# Substitutions in a minibinder against a Bdellovibrio L,D-TPase domain protein

The target is an L,D-TPase catalytic domain-containing protein from Bdellovibrio.

Target sequence: MKTLSLVLSVLISAGSFAFADTRSYCDEIERLDQLQHLTSDQFKNFFIDGTKIDRIVISKDRKKLYALRDDVVLKSYDVAFGSVPYGPKQFEGDHKTPEGIYTIDSKNPESAYYLGLHIDYPNKADRAFAKSKGRSAGGDIMIHGFPNDAAKNAMVSAVHPFYNWTTGCIALTNLEIQQLYTMTKKGTKVEICKMKAPPTQPAPPPETPQPPEDVEQ

Starting minibinder sequence: LKGDPEEDQERIRAGEAFFSLVLQLLYKLKDAEEVIRKVRKLLRRAKREGFTPRQLVEEARKVYEDA

A model of the two together, with the target as the first chain:
């Protein structure tokens, strides 16, 4: 009996031929974060040569997006998420950002948020889960810039990236989304890494109840 | 637990209240750079001290009132 099928299984599972598609970077965020950033000249050379990224990796814990080519981080960006960052988006209106593996399925140069990279949320599993609850999964999740509206742009400029201000999208500054948009093609894989624990709630300050204002009466 | 629906709704409401206060501050001061400085100072403190959503709204209101 030949062991050819065993050898083939080892070769398929071996990391020596690993492609970006078969590898998860979510267990490697510390390594990605510690990689030395390219110099301005090195990044400029990649950008001028028309080099495309082959993966986007987003860490909710670090609030960072890493743009990768061939296991090298070309750029990283501080990002803002939906205002409920813990847990994957499940329903329209939940203000959560998706978690898991997605694909850039379109590019929008005329976004109300400057530029947009559309993510293929909801996928089949997302739709099935929301349907099992009698709900809509939502959609139109993008990586995008700041609002074109001047008043909203000023508000976002005050809080970004320190506060999660979207309803589920991933937000960059306009310069950053312009860089990412240029380097990204349709079909690029997006990994959105889950937040490992809910945001910690500190000991509260001395109680100062303001019920009408807190409940927006 | 994977998340508390009541806590999620409180976070959404607090976020709306916070943004309303930032917009009100923009209107009151009519100086976007000053508003950015005040709000970013608040948000850096909020991260350092681990503000709850309710605490962030309370402190933002004080920033608005003192401005």
């Amino acid at each position: 009996m030949k062991t050819l099928s065993l050898v083939l299984s080892v070769l398929i599972s071996a990391g020596s031929f690993a492609f970006a598609d078969t590898r998860s970077y979510c267990d490697e965020i510390e390594r990605l974060d510690q990689l030395q950033h390219l110099t301005s000249d090195q990044f400029k050379n990649f950008f001028i040569d028309g080099t495309k990224i082959d993966r986007i990796v987003i860490s909710k814990d670090r609030k960072k997006l890493y743009a990768l080519r061939d296991d090298v981080v070309l750029k990283s960006y501080d990002v803002a998420f939906g205002s409920v960052p813990y847990g994957p988006k499940q329903f329209e209106g939940d203000h959560k950002t998706p978690e898991g593996i997605y694909t850039i399925d379109s590019k929008n140069p005329e976004s109300a948020y400057y530029l947009g990279l559309h993510i293929d949320y909801p996928n089949k599993a997302d739709r099935a889960f929301a349907k099992s609850k009698g709900r809509s999964a939502g959609g139109d999740i993008m990586i995008h810039g700041f609002p074109n509206d001047a008043a909203k742009n000023a508000m976002v400029s005050a809080v970004h990236p320190f506060y999660n201000w979207t309803t589920g999208c991933i937000a960059l500054t306009n310069l950053e989304i312009q860089q990412l948009y240029t380097m990204t093609k349709k079909g690029t894989k997006v990994e959105i890494c889950k937040m490992k624990a809910p945001p910690t709630q500190p000991a509260p300050p001395p109680e100062t109840p303001q019920p009408p204002e807190d409940v927006e009466q | 637990l994977k998340g508390d629906p009541e806590e999620d709704q409180e976070r959404i409401r607090a976020g709306e209240a916070f943004f309303s206060l930032v917009l009100q501050l923009l209107y009151k001061l009519k100086d976007a750079e000053e508003v950015i400085r005040k709000v970013r100072k608040l948000l850096r403190r909020a991260k350092r001290e681990g503000f709850t959503p309710r605490q962030l709204v309370e402190e933002a209101r004080k920033v608005y009132e003192d401005a």

Every structure here is a prediction, and every effect on binding is computed from those models rather than measured.

1. Problem: Compare the D8E, L23W variant with the starting binder, our first template: which is predicted to bind more tightly? Solution: Neither; they look equivalent, so the template stays. On binder helix 1, D8 touches target V84 and forms a salt bridge with target K96, whereas the longer E8 finds no steady partner. W23 keeps leucine's contact with target M155 and adds A151. The binder shifts, gaining some contacts and losing others, including those of its I12, so opposing effects may cancel.

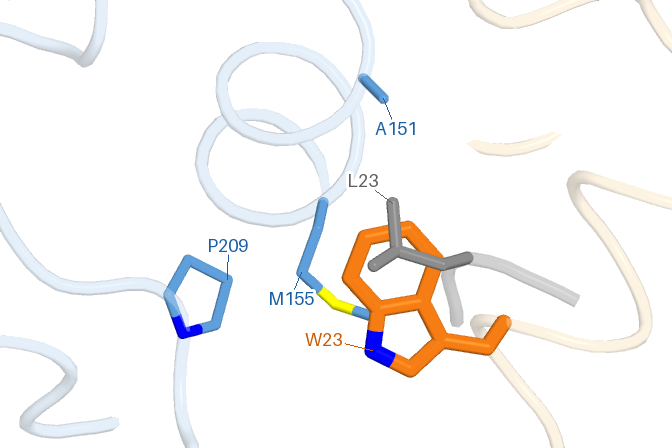
Binder L23W near target A151, M155 and P209, with the old side chain gray, the new one orange and target residues blue. Each close-up shows one of several predicted models, with close polar atoms joined by dashes; the text goes by what most predictions agree on, which may be fewer bonds.

2. Problem: Does D8Y improve predicted binding over the template? Solution: No, predicted binding declines sharply. Tyrosine replaces the small, charged side chain beside target V84 and K96 with a large, neutral ring. Glutamate was tolerated alongside L23W even without the salt bridge, so bulk may be the trouble, but the variant cannot be placed on the target reliably enough to tell.

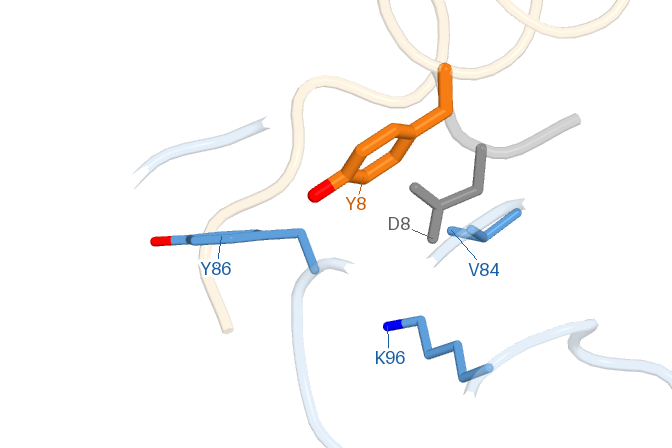
Binder D8Y with target V84, Y86 and K96.

3. Problem: Is F19M positive, negative or null for predicted affinity? Solution: Positive, most likely, and by a wide margin. This helix 1 position sits against target M155, V159, Y163 and W165, a largely hydrophobic patch. Methionine touches the same residues as phenylalanine, so the partners alone do not explain the gain. The binder does move, and a flexible side chain may settle into the patch more comfortably than a rigid ring. F19M joins the template.

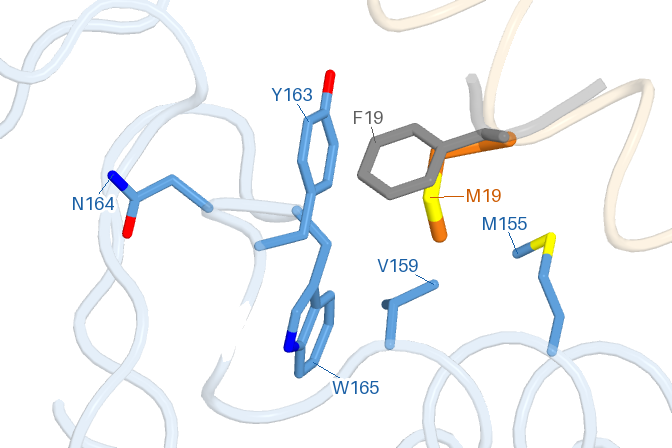
Binder F19M among target M155, V159, Y163 and W165.

4. Problem: Is the L23V, L56Y variant a weaker or stronger partner in the model? Solution: Much weaker, it appears. In the template, binder L23 only grazes target A151 and M155, while L56, on binder helix 3, rests on target Y163. Valine is shorter and less suited to a helix, and tyrosine needs more room. Either could be responsible, and the modelled complex is too uncertain to show their new contacts.

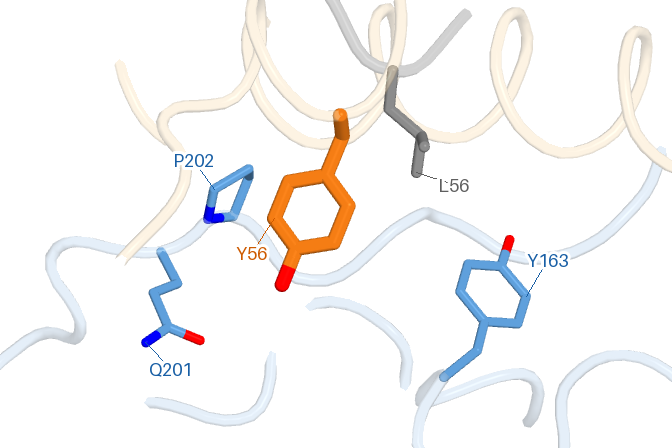
Binder L56Y with target Y163, Q201 and P202.

5. Problem: Between F18V and the template, which is expected to bind more tightly? Solution: The template, by far. The ring of binder F18 extends from helix 1 to target V159 and Y163, sharing the patch with binder M19. Valine is also hydrophobic but probably too short to cover that surface. This remains an inference, since the variant has no dependable modelled placement.

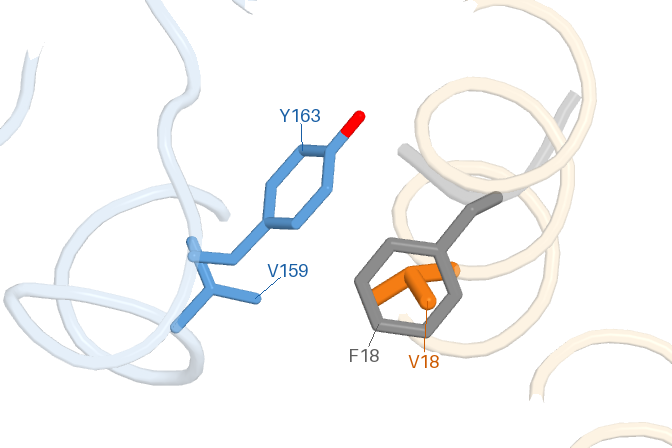
Binder F18V beside target V159 and Y163.

6. Problem: Do G15F and L56W together improve predicted binding? Solution: No, it falls steeply in the model. Binder G15, on helix 1, just brushes target Y163, whereas F15 reaches target S83, H95, Y163 and W165. W56 meets target Y163 as leucine did. The binder shifts, suggesting that one or both large rings push it out of a better fit. Touching more of the target does not guarantee a better interface.

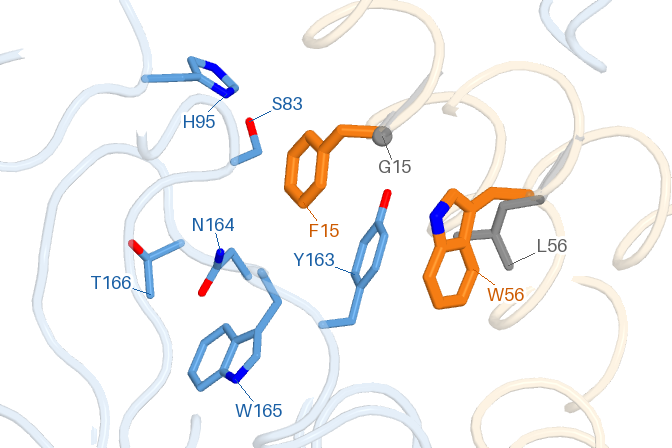
Binder G15F and L56W near target S83, H95, Y163 and W165, with the old binder overlaid on the new pose.

7. Problem: How does D8I rate for predicted affinity: positive, negative or null? Solution: Negative, most likely. Isoleucine still touches target K96 but cannot pair with its charge. The binder moves, and both its position 8 and its I12 lose contact with target V84. Since round 1 gave up the salt bridge at no net cost, the lesson may be that an acidic side chain suits this spot better than a bulky neutral one.

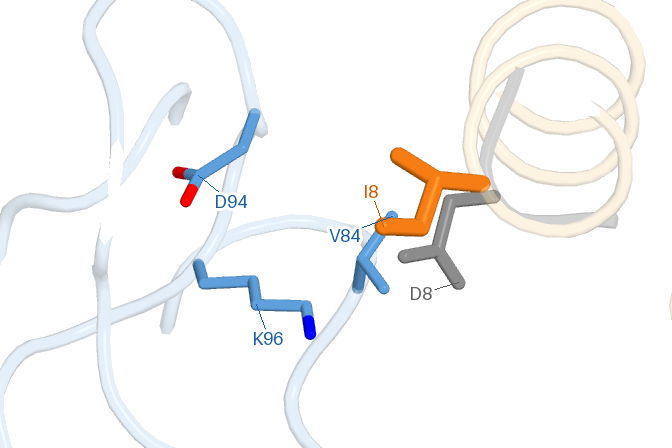
Binder D8I with target V84, D94 and K96.

8. Problem: Do R11Y and L43F make a weaker or stronger predicted partner? Solution: Weaker, it appears. On binder helix 1, Y11 keeps arginine's contact with target V84 and adds P85, Y86 and A203. On helix 2, F43 keeps leucine's partners, target V159, F162 and Y163. As the binder shifts, its L1 reaches target Y86, but its V39 leaves target A158 and its R40 loses hydrogen bonds to the target backbone at S157 and H160. Those losses may outweigh the added packing, though neither substitution can be singled out.

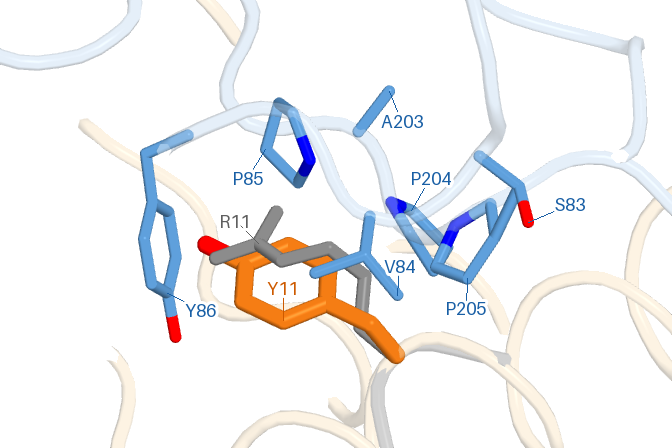
Binder R11Y near target V84, P85, Y86 and A203.

9. Problem: Compare R40V with the template: which binds more tightly in the prediction? Solution: The template does, by a large margin. From helix 2, binder R40 lies against target F162 and hydrogen-bonds to the backbone of target S157 and H160. Valine keeps the F162 contact in a shifted pose, but its side chain cannot form hydrogen bonds. Arginine's reach and polar tip therefore seem to matter.

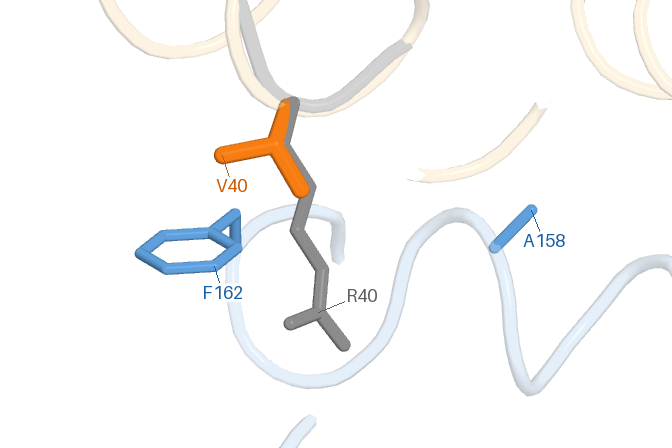
Binder R40V beside target A158 and F162, with the old binder overlaid on the new pose.

10. Problem: Does the L1M version have better predicted binding? Solution: No, it is on a par with the template, which keeps leucine. Binder L1 lies in the N-terminal loop without a lasting target contact, and methionine only skims target P198. Exchanging similar hydrophobic residues at the fringe probably changes too little to count.

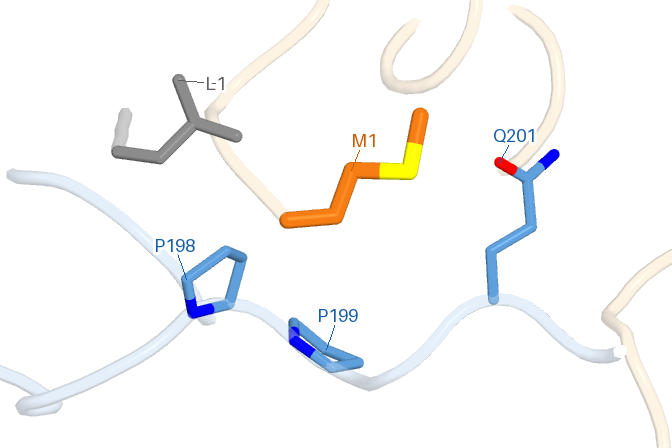
Binder L1M near target P198, P199 and Q201, with the old binder superimposed on the new pose.

11. Problem: Is the pair I12L and L26I positive, negative or null for computed affinity? Solution: Strongly negative, most likely. Both substitutions merely move a branch point in a helix 1 side chain. Binder I12 touches target V84 and H95, while L12 retains only H95; position 26 keeps target A154 and M155. Shape may matter at either site, but the contacts do not account for so large a drop.

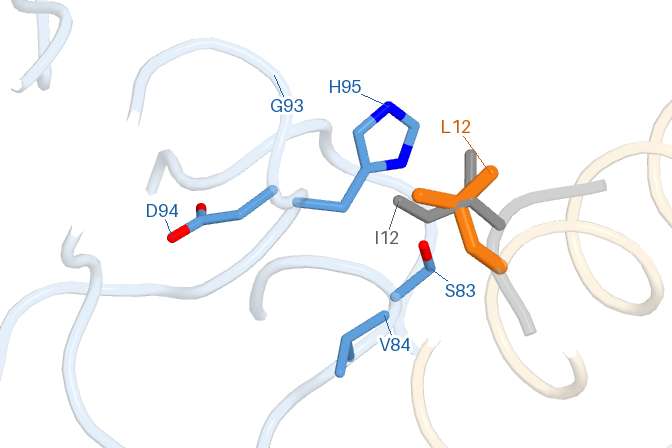
Binder I12L with target V84, D94 and H95.

12. Problem: Is K30G a weaker or stronger partner in the model? Solution: Apparently neither, and the template stays. Binder position 30 sits in the loop after helix 1, where neither lysine nor glycine holds a target contact. Loops often accommodate glycine's flexibility, and the interface seems to lose nothing.

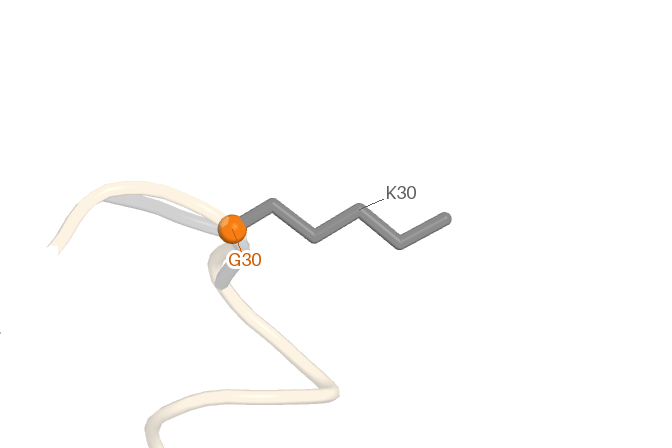
Binder K30G, with no target residue close enough to draw.

13. Problem: Set M19V against the template: which is predicted to hold the target more tightly? Solution: The template, by a long way. Binder M19 spans target M155, V159, Y163 and W165, but valine reaches only M155, and the binder shifts. Together with round 3, this suggests the site wants both length and flexibility: phenylalanine reaches but is rigid, while valine falls short.

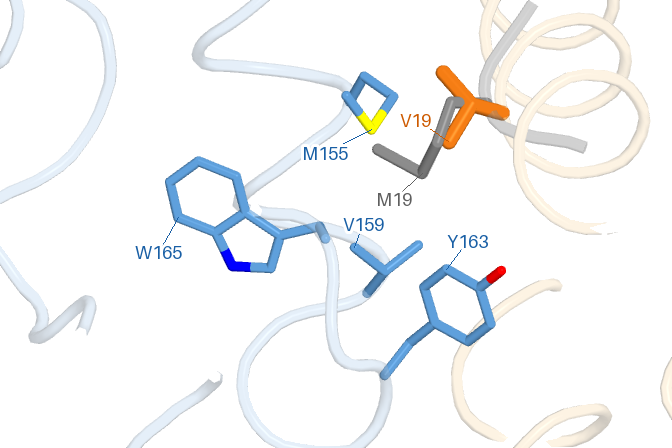
Binder M19V among target M155, V159, Y163 and W165.

14. Problem: Do A17E and I36K improve on the template's predicted binding? Solution: Yes, predicted binding improves. Binder position 17, on helix 1, has no steady target contact before or after. On helix 2, K36 touches target A158 as isoleucine did, probably through its hydrocarbon stem. The binder resettles, so its R40 gains a hydrogen bond to the backbone of target A158 while its V39 loses contact there. That bond may help, but the credit belongs to the pair, and both enter the template.

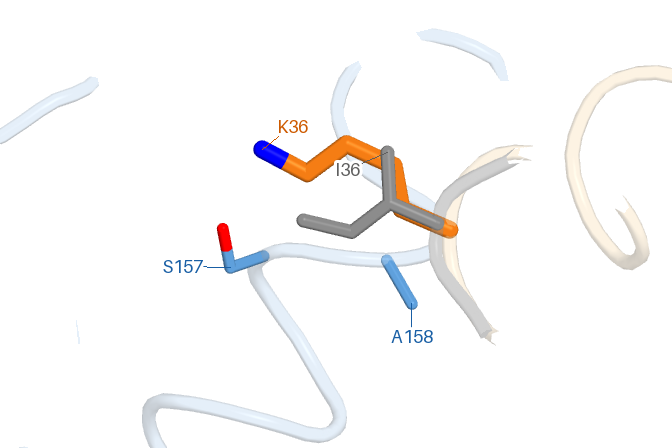
Binder I36K beside target S157 and A158.

15. Problem: Would you rate I12V positive, negative or null for predicted affinity? Solution: Null, most likely, so I12 stays. The shorter valine keeps target H95 and gives up V84 as the pose shifts. Leucine lost the same contact in round 11, so that loss alone probably did not cause the earlier drop. Leucine's different branching or the accompanying L26I could have.

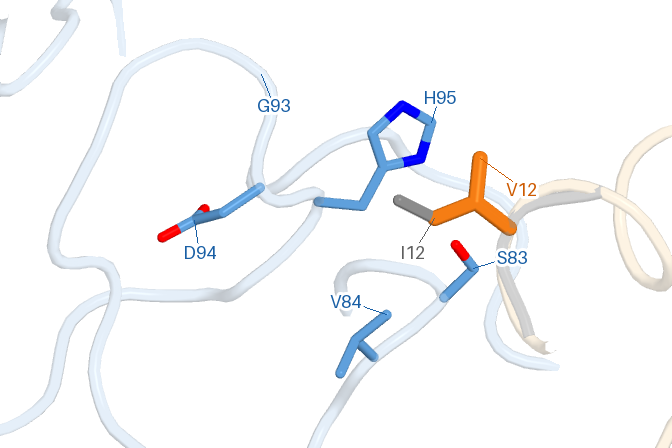
Binder I12V with target V84, D94 and H95.

16. Problem: Is the L1W, R45L variant expected to be a weaker or stronger partner? Solution: Apparently neither, and the template is unchanged. Binder L1 now rests on target P198. In a shifted pose, W1 keeps that contact and adds packing and a backbone hydrogen bond with target Y86. Position 45, on binder helix 2, has no lasting contact either way. Contacts made by a presumably mobile chain end may be worth little.

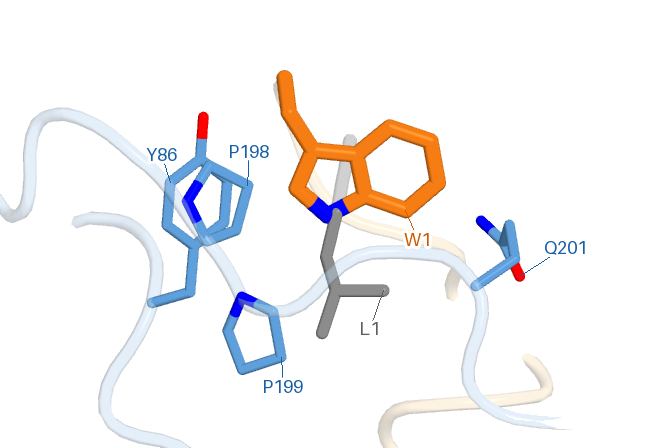
Binder L1W near target Y86 and P198, with the old binder overlaid on the new pose.

17. Problem: Compare the D4L, L26V variant with the template: which has the tighter predicted binding? Solution: The variant. In the binder's N-terminal loop, D4 has no steady partner, whereas L4 meets target D94, possibly relieving repulsion between acids. V26 keeps target A154 and M155 and adds A151. The binder shifts, bringing its L23 and Y27 onto target A151 and its I12 onto target D94, while its D8 leaves target V84 and its L43 leaves target F162. The smaller valine may let helix 1 sit closer, but neither substitution is tested alone. Both join the template.

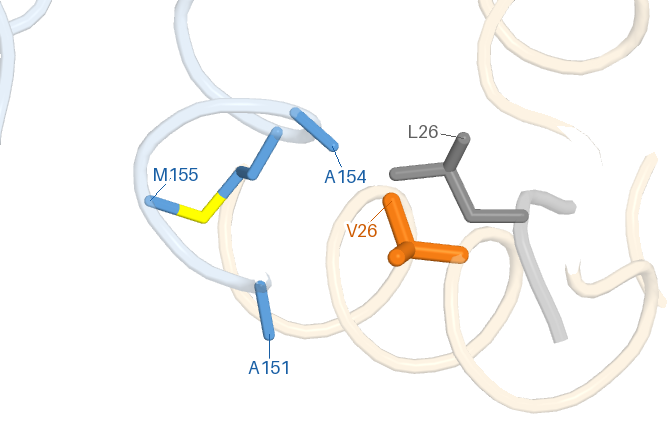
Binder L26V beside target A151, A154 and M155.

18. Problem: Does the G15S, K36R version improve predicted binding? Solution: No, it is about level, and neither substitution is kept. Where binder G15 only grazed target Y163, S15 forms a hydrogen bond with it in a shifted pose. Binder K36 by now hydrogen-bonds to target S157 and touches A158, and arginine does the same. The new serine bond may simply replace one with water, for little net gain.

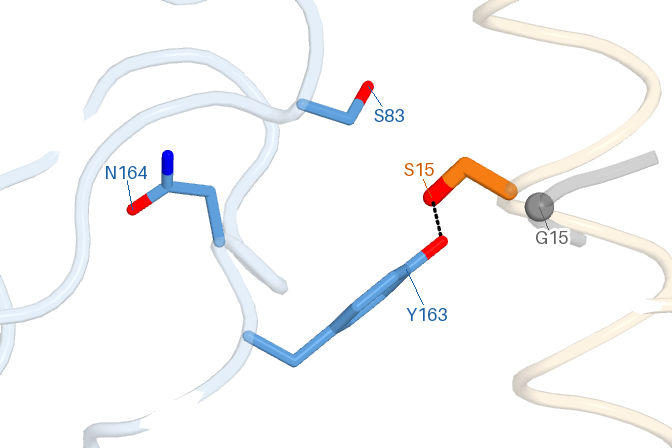
Binder G15S with target S83, Y163 and N164.

The best design overall comes from round 17. It carries D4L, A17E, F19M, L26V and I36K, has a confidently modelled interface, and is predicted to bind far better than the start.

Final sequence: LKGLPEEDQERIRAGEEFMSLVLQLVYKLKDAEEVKRKVRKLLRRAKREGFTPRQLVEEARKVYEDA

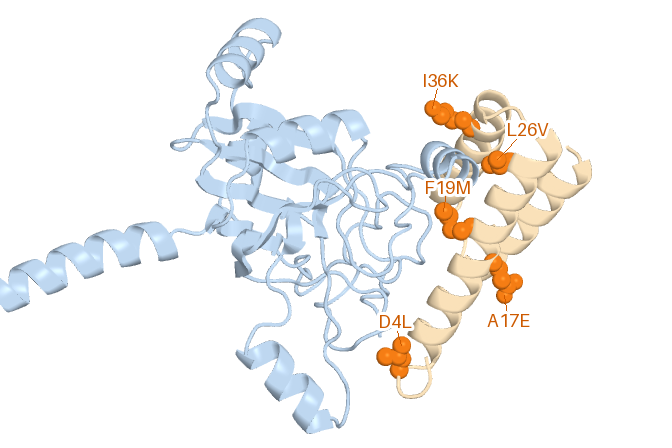
The whole final complex, with the target pale blue, the binder pale orange and side chains that differ from the start shown as orange spheres.

What does this target want from a binder? The predictions favor closely fitted hydrophobic side chains over target M155, V159, Y163 and W165. The clearest choices are methionine at binder position 19, ahead of both phenylalanine and valine, and phenylalanine rather than valine at 18. Binder V22, L43 and L56 complete that cover, while L23, V26 and Y27 meet the target helix around A151.

Around this patch, the models favor arginine at binder position 40, hydrogen-bonding to the target backbone at S157, A158 and H160, and aspartate at binder position 8, facing target K96. Isoleucine or valine serves at binder position 12, against target H95. Lysine or arginine at binder position 36, valine at 26 and leucine at 4 also look suitable, though their support comes only from paired substitutions.

The predictions argue against shortening binder positions 18, 19 or 40 to valine and against bulky neutral residues at 8. New aromatic rings at 11, 15, 43 and 56 deserve caution, since every pair containing one fares worse. The changes tried at 1, 30 and 45 make little difference. Overall, the models favor a good fit on the central patch, backed by R40's hydrogen bonds, over extra contacts at the edges.